# Reworking an antibody Fv against a Paenibacillus NTF2 family protein

The surface this antibody covers is a patch of helices, the loops beside them and some neighboring strands on a nuclear transport factor 2 family protein from Paenibacillus. It mixes acidic, basic and hydrophobic side chains. All structures and binding changes here are computed, not measured.

Target sequence: MADGIAGKEDFVITCEEDCGNAPKKELLKRLHIALAGMDTQFMNENFTDGIQMSYVGERIVHGKDQVIESLCQVKYGKTAELHIHHLITHGSTGAADGILVFDDRKRLAFCNVYRFSSTLNAAKIKEITSYFIPLSE

Starting Fv: VH: EVQLVESGGGLVQPGGSLRLSCAASGFTVKVHYIHWVRQAPGKGLEWVARILVDVSIIRYADSVKGRFTISADTSKNTAYLQMNSLRAEDTAVYYCAKQPPSRSYPERIVWGQGTLVTVSS VL: DIQMTQSPSSLSASVGDRVTITCRASQDINFVLIDFLAWYQQKPGKAPKLLIYWADRLRSGVPSRFSGSGSGTDFTLTISSLQPEDFATYYCQQTLSPKDTFGQGTKVEIK

This is the structural model for those sequences.
Amino acid sequence: MADGIAGKEDFVITCEEDCGNAPKKELLKRLHIALAGMDTQFMNENFTDGIQMSYVGERIVHGKDQVIESLCQVKYGKTAELHIHHLITHGSTGAADGILVFDDRKRLAFCNVYRFSSTLNAAKIKEITSYFIPLSE
Amino acid sequence: EVQLVESGGGLVQPGGSLRLSCAASGFTVKVHYIHWVRQAPGKGLEWVARILVDVSIIRYADSVKGRFTISADTSKNTAYLQMNSLRAEDTAVYYCAKQPPSRSYPERIVWGQGTLVTVSS
Amino acid sequence: DIQMTQSPSSLSASVGDRVTITCRASQDINFVLIDFLAWYQQKPGKAPKLLIYWADRLRSGVPSRFSGSGSGTDFTLTISSLQPEDFATYYCQQTLSPKDTFGQGTKVEIK
Repeated sequence: MADGIAGKEDFVITCEEDCGNAPKKELLKRLHIALAGMDTQFMNENFTDGIQMSYVGERIVHGKDQVIESLCQVKYGKTAELHIHHLITHGSTGAADGILVFDDRKRLAFCNVYRFSSTLNAAKIKEITSYFIPLSE
Repeated sequence: EVQLVESGGGLVQPGGSLRLSCAASGFTVKVHYIHWVRQAPGKGLEWVARILVDVSIIRYADSVKGRFTISADTSKNTAYLQMNSLRAEDTAVYYCAKQPPSRSYPERIVWGQGTLVTVSS
Repeated sequence: DIQMTQSPSSLSASVGDRVTITCRASQDINFVLIDFLAWYQQKPGKAPKLLIYWADRLRSGVPSRFSGSGSGTDFTLTISSLQPEDFATYYCQQTLSPKDTFGQGTKVEIK
């Protein structure tokens, strides 16, 4: 039986900040790659059960299963490019902004603010606040 | 070639049980949504259940919740619908369908041919 | 839960006619600029066939006489010049909520 694996490395990845100078920055980079590639297993492993996600201007989603499914709905299509512009961490808080480009040429700008369950390297994400801005060009 | 083949349909008495299978080929169920959709004779389509297989995120229609269980066995590349406490209104053709995890992009949906379940005395 | 109401429940038309089918969602099904509305065609004894997704995007391989329009809660499927092979039942479906739902269907009969 052929094994179809959801493609990481199917899309171009750039990160303009130093991607690897801190463990939580590396986690956020891996998370954004997982989001772009719809790696739902990575999400399931790295979100707390009670995670809350606020889609600013849209709705608030509670619970790990519900948040994962809502993230499956944000994509316009297959990701062609992920561009991470800034990647910042401080204590149990982190943030990243950038642009997703899809294979139908649509673009989605993002700014995601994360709250971790602790300051430890293995901490999970307990809260996401996201600003999504569809771009016309 | 991507295919879904349903099986396990048949005649069963009210209160009985059946297990439907949705055997997949040409893709791996683990990284997909699998749906069950049914259609009673002469009636419209009714969505029944969905599973996002690799993380076991499951949803049911209210009409079957507590009686039906959707599952998958990735080693057999097959999804299942266990139907318990069957009622006459469960009589329908049952279709399975698959799509990638991007539910907002349903162009790649593939349907099986359906299997008939008849619940009758 | 989001209910989907189609109109009409059936219609009869001649080859070459313009056909319009409407679908209303009980609440707004737009999320991040996508209307989570699909249109399916089903012929007797066959599985449903996806025609249109995101309210107005035509699936590859579907004839251009099919089009979709609308946003938010009110949606329309149009067949610009009905052909004999378009005899079928048409369903709208929303996939925004955790529980997908279909409209009741519209049967199109060719005179």

Numbering is sequential along each chain. Antibody residues are marked VH or VL, and all others belong to the target. At the start, CDR-H1 and CDR-H2 face the helices around Thr40 and Glu69, CDR-H3 reaches Met38 and the Lys75 loop, CDR-L3 meets Gln73, and CDR-L1 extends over the strands.

## 1. VH Y33W, VH P101V and VL L33M

Our calculations indicate that these swaps favor complex formation. VH Trp33 lies against Glu69, where tyrosine made a hydrogen bond. VH Val101 keeps proline's contact with Met38, and VL Met33 reaches Leu108 as well as Pro134. Broader packing may outweigh the lost hydrogen bonding, though no single swap can take the credit. This becomes the working design.

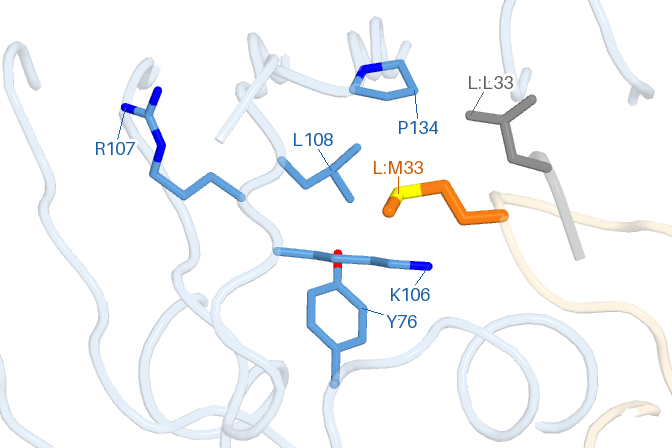
VL L33M, with the old side chain gray, the new one orange and target residues, including Leu108 and Pro134, blue. Only one of the repeated predictions is pictured each time, with dashes for its possible hydrogen bonds; the discussion ignores those that don't recur across predictions.

## 2. VH V55A, VH K98E and VL N30E

Per the run, this set appears to compromise predicted binding. VH Val55 rests on Thr40 and Asn44, whereas the smaller alanine touches Ile68 instead. VH position 98 has no steady target contact either way, and VL position 30 only grazes Glu58. Lost packing or an acid near Glu58 could be responsible. The swaps are dropped.

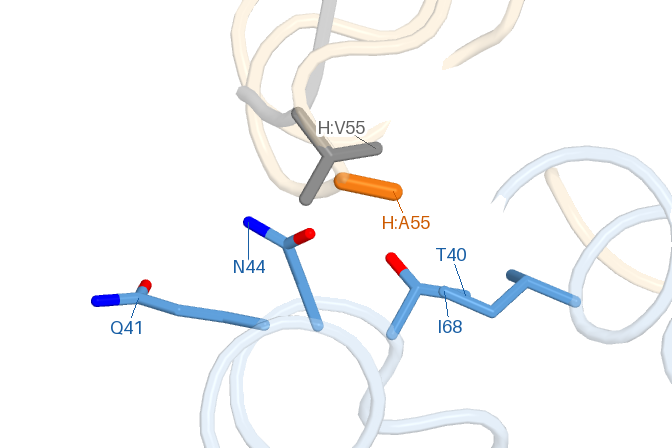
VH V55A with target Thr40, Gln41, Asn44 and Ile68.

## 3. VH R50V and VH R59I

Put into the working design, this pair severely impairs modelled binding. Both arginines form salt bridges to Glu69, which valine and isoleucine cannot do. The variant has no reliable pose, so its contacts are unknown, but leaving that carboxylate without its positive partners is the likely problem. Both arginines stay.

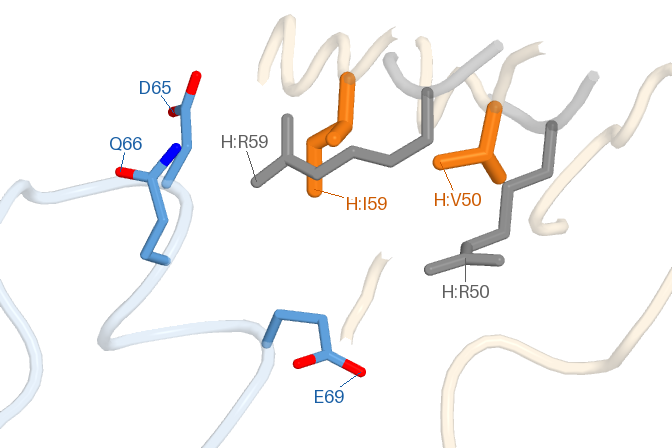
VH R50V and VH R59I with target Asp65, Gln66 and Glu69.

## 4. VL V32L

VL V32L: a better predicted binder. Leucine keeps valine's backbone hydrogen bond to Glu58 and its packing on Val74 and Phe132, and now also leans on Glu58. The extra carbon probably helps fill the space between the target's strands and loop. The swap joins the working design.

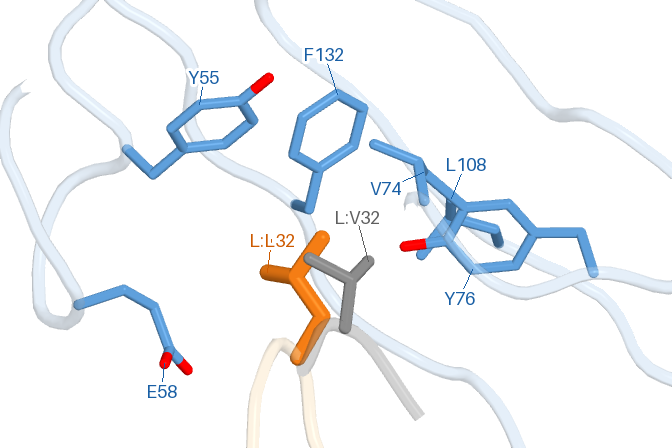
VL V32L among target Glu58, Val74 and Phe132.

## 5. VH V31N, VL F36Y and VL T95S

This variant gives a predicted affinity loss. VL Tyr36 still packs against Gln73 and adds a hydrogen bond to its backbone, while VL Ser95 preserves threonine's backbone bond to Gln73. VH position 31 has no consistent contact before or after. These contacts do not explain the loss, and the working design stands.

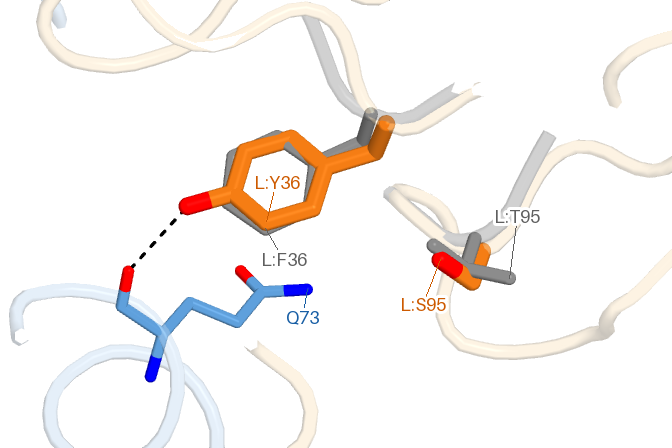
VL F36Y and VL T95S beside target Gln73.

## 6. VH R50Y, VL L32P and VL P98K

Our calculations indicate that this trio strongly disfavors complex formation. VH Tyr50 replaces a salt bridge to Glu69 with a hydrogen bond and packing. VL Lys98 lies against Glu69, which proline only brushed, but forms no salt bridge.

VL Pro32, lacking a backbone NH, loses the bond to Glu58 and trades leucine's packing for contact with Tyr76. The whole pose shifts, plausibly because two anchoring regions are disturbed together. None of this is kept.

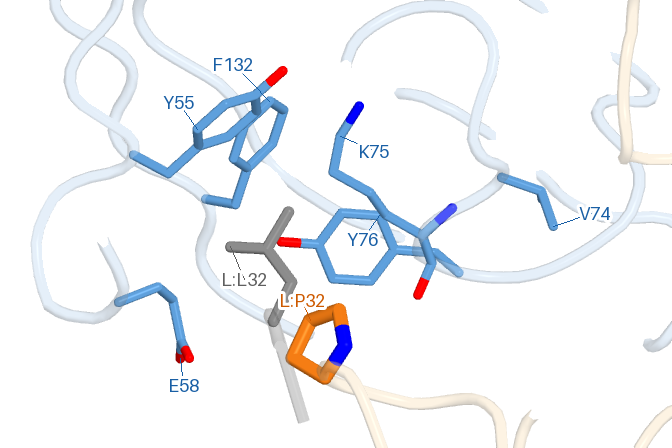
VL L32P with target Glu58, Val74, Tyr76 and Phe132.

## 7. VH V31N

Per the run, VH V31N appears neutral for predicted binding. Asparagine touches Gly4 and hydrogen-bonds to its backbone, where valine had no regular partner. A contact so near the target's N-terminus may be too mobile to help. The swap is not kept, but it suggests that the VL swaps caused the loss in design 5.

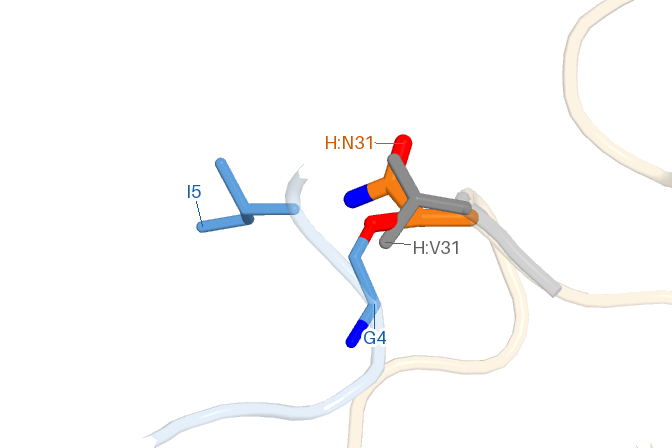
VH V31N near target Gly4 and Ile5.

## 8. VH V101M, VH S104N and VL F31M

Added to the working design, these changes sharply impair computed binding. VH Met101 reaches Thr40 as well as Met38. VH Asn104 packs against Gln73 and Lys75 and keeps serine's bonds to the Val74 and Lys75 backbone, but loses the one to Tyr76. VL Met31 holds target Tyr55 and Arg59 while releasing Glu58 and Gln73.

Losing the flat aromatic ring or crowding the target loop could each be costly. All three are discarded.

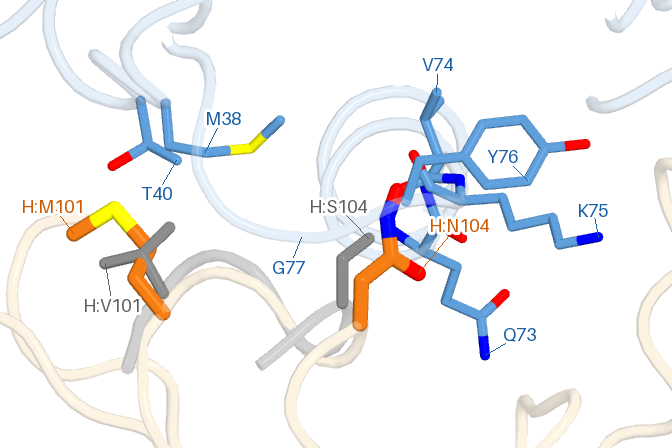
VH S104N and VH V101M with target Met38, Thr40 and Gln73 through Gly77.

## 9. VH L52F, VH Y105H and VL R57M

These three together: a worse predicted binder. VH Phe52 sits on Thr40 as leucine did. VH His105 only skims Gly77 and Lys78, where tyrosine packed and bonded to the Gly77 backbone. VL Met57 removes a positive charge near Lys75 and Lys106 but makes no lasting contact. The looser hold on the loop is one possible cause, and the set is left behind.

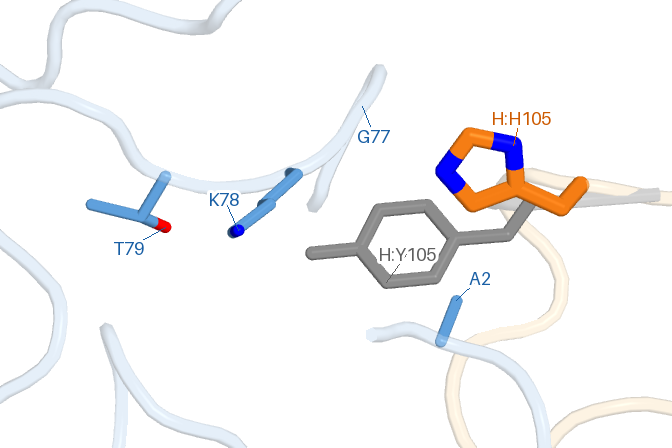
VH Y105H by target Gly77, Lys78 and Thr79.

## 10. VH R59L, VL L32Q and VL T95I

This variant shows a large predicted affinity loss. VH Leu59 gives up the salt bridge to Glu69 and finds no replacement. VL Gln32 gains a side-chain hydrogen bond to Glu58 and still touches Phe132, but stops packing on Glu58 and Val74. VL Ile95 retains the backbone bond to Gln73. The new hydrogen bond apparently cannot repay the lost charge pairing and packing, so the working design is unchanged.

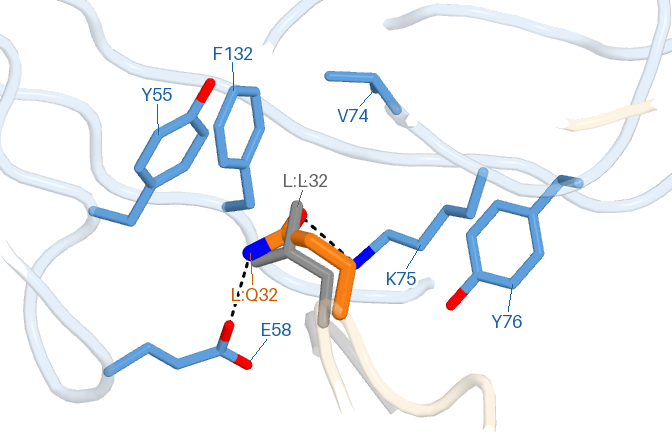
VL L32Q with target Glu58, Val74 and Phe132.

## 11. VH S102D and VH R108E

Our calculations indicate that this pair favors complex formation. VH Ser102 hardly reaches Met38 and Cys72, whereas aspartate packs against Met38 and Lys75 and forms a salt bridge with the lysine. Nearby, VH Val101 gains contact with Thr40, and VH Arg103 settles against Cys72 and Gln73.

VH position 108 has no steady contact in either form. The salt bridge is therefore the likelier cause, although an indirect effect of the charge reversal remains possible. Both swaps are carried forward.

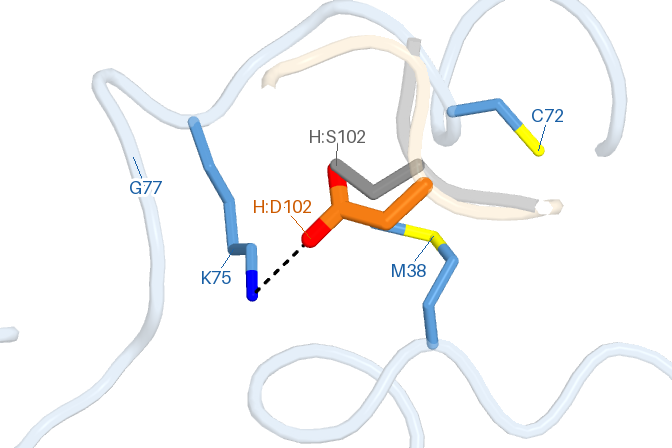
VH S102D with target Met38, Cys72 and Lys75.

## 12. VL L32V

Per the run, returning to valine appears to compromise predicted binding. It keeps Val74 and picks up Leu108, but loses packing on Glu58 and Phe132 and the backbone bonds to Glu58 and Tyr76. As in design 4, leucine's reach seems to suit this spot, and it stays.

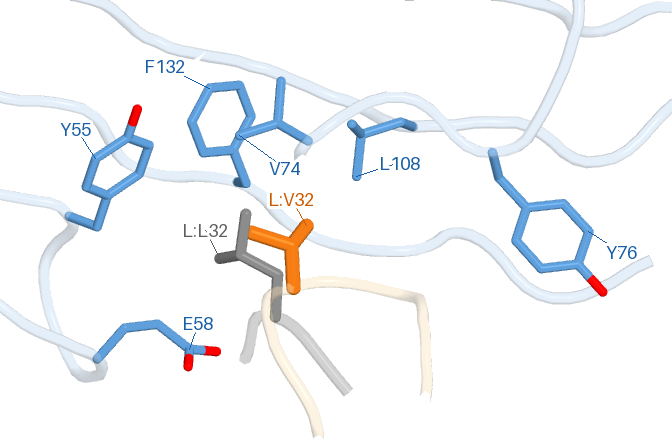
VL L32V among target Glu58, Val74, Leu108 and Phe132.

## 13. VH R103L

Swapped into the working design, VH R103L leaves modelled binding about the same. Like arginine, leucine packs against Cys72 and Gln73 and makes a backbone-to-backbone bond with Cys72. The positive charge thus seems dispensable here. With nothing gained, arginine remains.

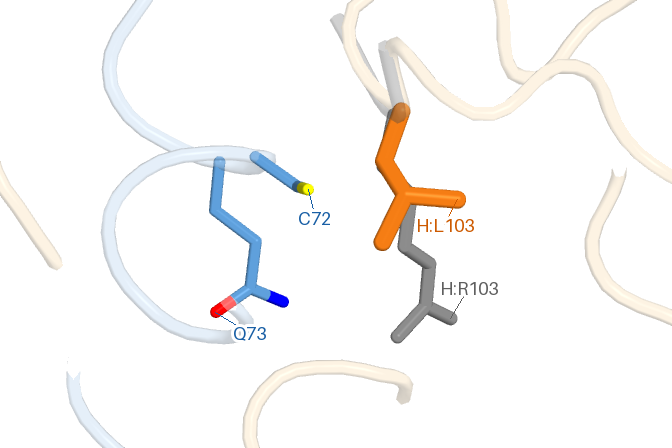
VH R103L against target Cys72 and Gln73.

## 14. VH R103M and VL F31R

This pair: a much worse predicted binder. VH Met103 preserves arginine's contacts. VL Arg31 forms a salt bridge with Glu58, but loses phenylalanine's packing on target Tyr55, Arg59 and Val74 and puts a positive charge near that same Arg59. Since VH position 103 tolerates leucine, VL F31R is the main suspect. Neither is adopted.

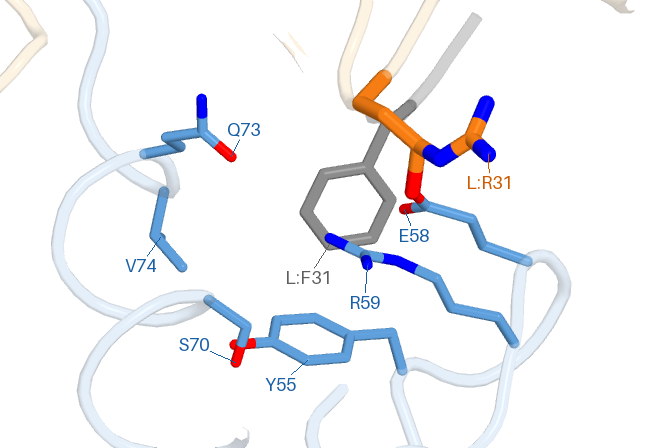
VL F31R with target Tyr55, Glu58, Arg59 and Val74.

## 15. VH Y105N and VL S97R

This variant comes out near parity in predicted affinity. VH Asn105 lets go of Gly77 and Lys78. VL Arg97 loses serine's hydrogen bonds to Gln73 and approaches target Arg59, while VL Leu96 gains a backbone bond to Gln73. The contacts do not explain why this costs so little, and the result weakens the case against VH Y105H in design 9. The working design stays as it is.

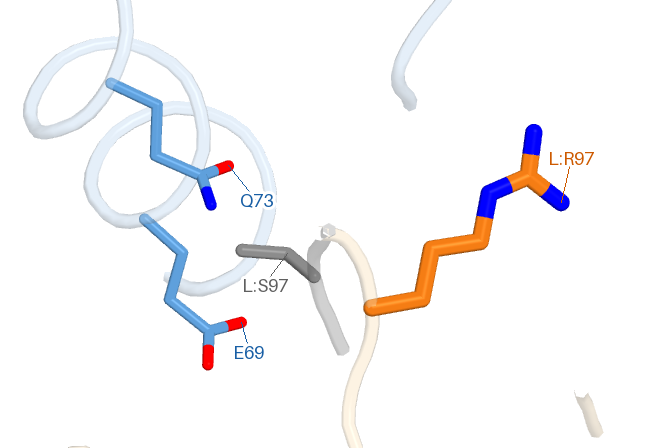
VL S97R near target Glu69 and Gln73.

## 16. VH D102I and VL M33F

Our calculations indicate that these swaps disfavor complex formation. VH Ile102 loses the salt bridge and only brushes Gly37, Met38 and Lys75, and its neighbors lose the packing gained in design 11. VL Phe33 adds Tyr76 and Phe132 to the Pro134 contact, which apparently does not compensate. Both are dropped.

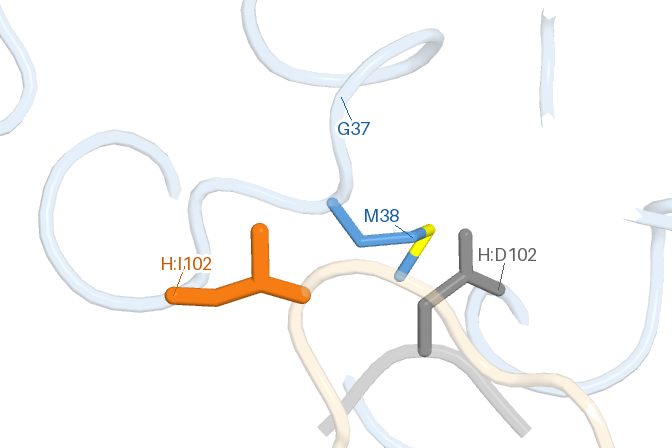
VH D102I near target Gly37 and Met38, with the old binder laid onto the new pose.

## The final design and what the target wants

The best overall is design 11, predicted to bind far better than the start. It carries VH Y33W, P101V, S102D and R108E, plus VL V32L and L33M.

Final Fv: VH: EVQLVESGGGLVQPGGSLRLSCAASGFTVKVHWIHWVRQAPGKGLEWVARILVDVSIIRYADSVKGRFTISADTSKNTAYLQMNSLRAEDTAVYYCAKQPVDRSYPEEIVWGQGTLVTVSS VL: DIQMTQSPSSLSASVGDRVTITCRASQDINFLMIDFLAWYQQKPGKAPKLLIYWADRLRSGVPSRFSGSGSGTDFTLTISSLQPEDFATYYCQQTLSPKDTFGQGTKVEIK

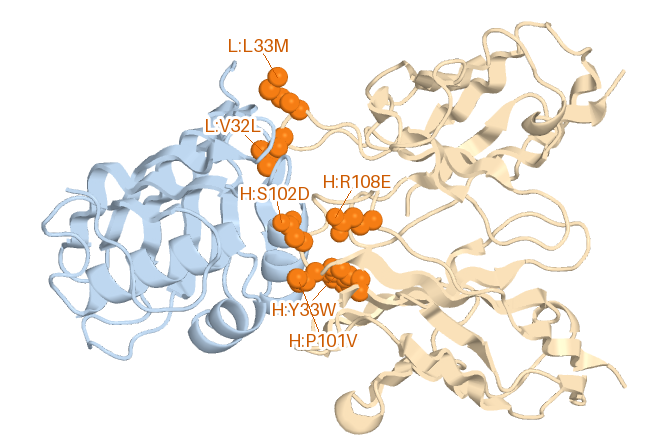
The final complex, with the target pale blue, the binder pale orange and side chains that differ from the start as orange spheres.

The predictions favor complementary charges at two sites: VH Arg50 and VH Arg59 against Glu69, and VH Asp102 against Lys75. Over the strands, they favor hydrophobic packing, with an aromatic ring at VL position 31 and leucine at VL position 32. The leucine has the cleanest support, because the other preferences come from combined swaps.

VH Trp33, VH Val101 and VL Met33 supply nonpolar packing that is favored as a group. VH positions 31, 103 and 105 and VL position 97 look more forgiving.

The predictions argue against uncharged replacements for the salt-bridge partners, a positive charge at VL position 31, and a shorter, polar or proline residue at VL position 32. They also suggest weighing any new hydrogen bond or salt bridge against the packing it displaces and the charges next to it.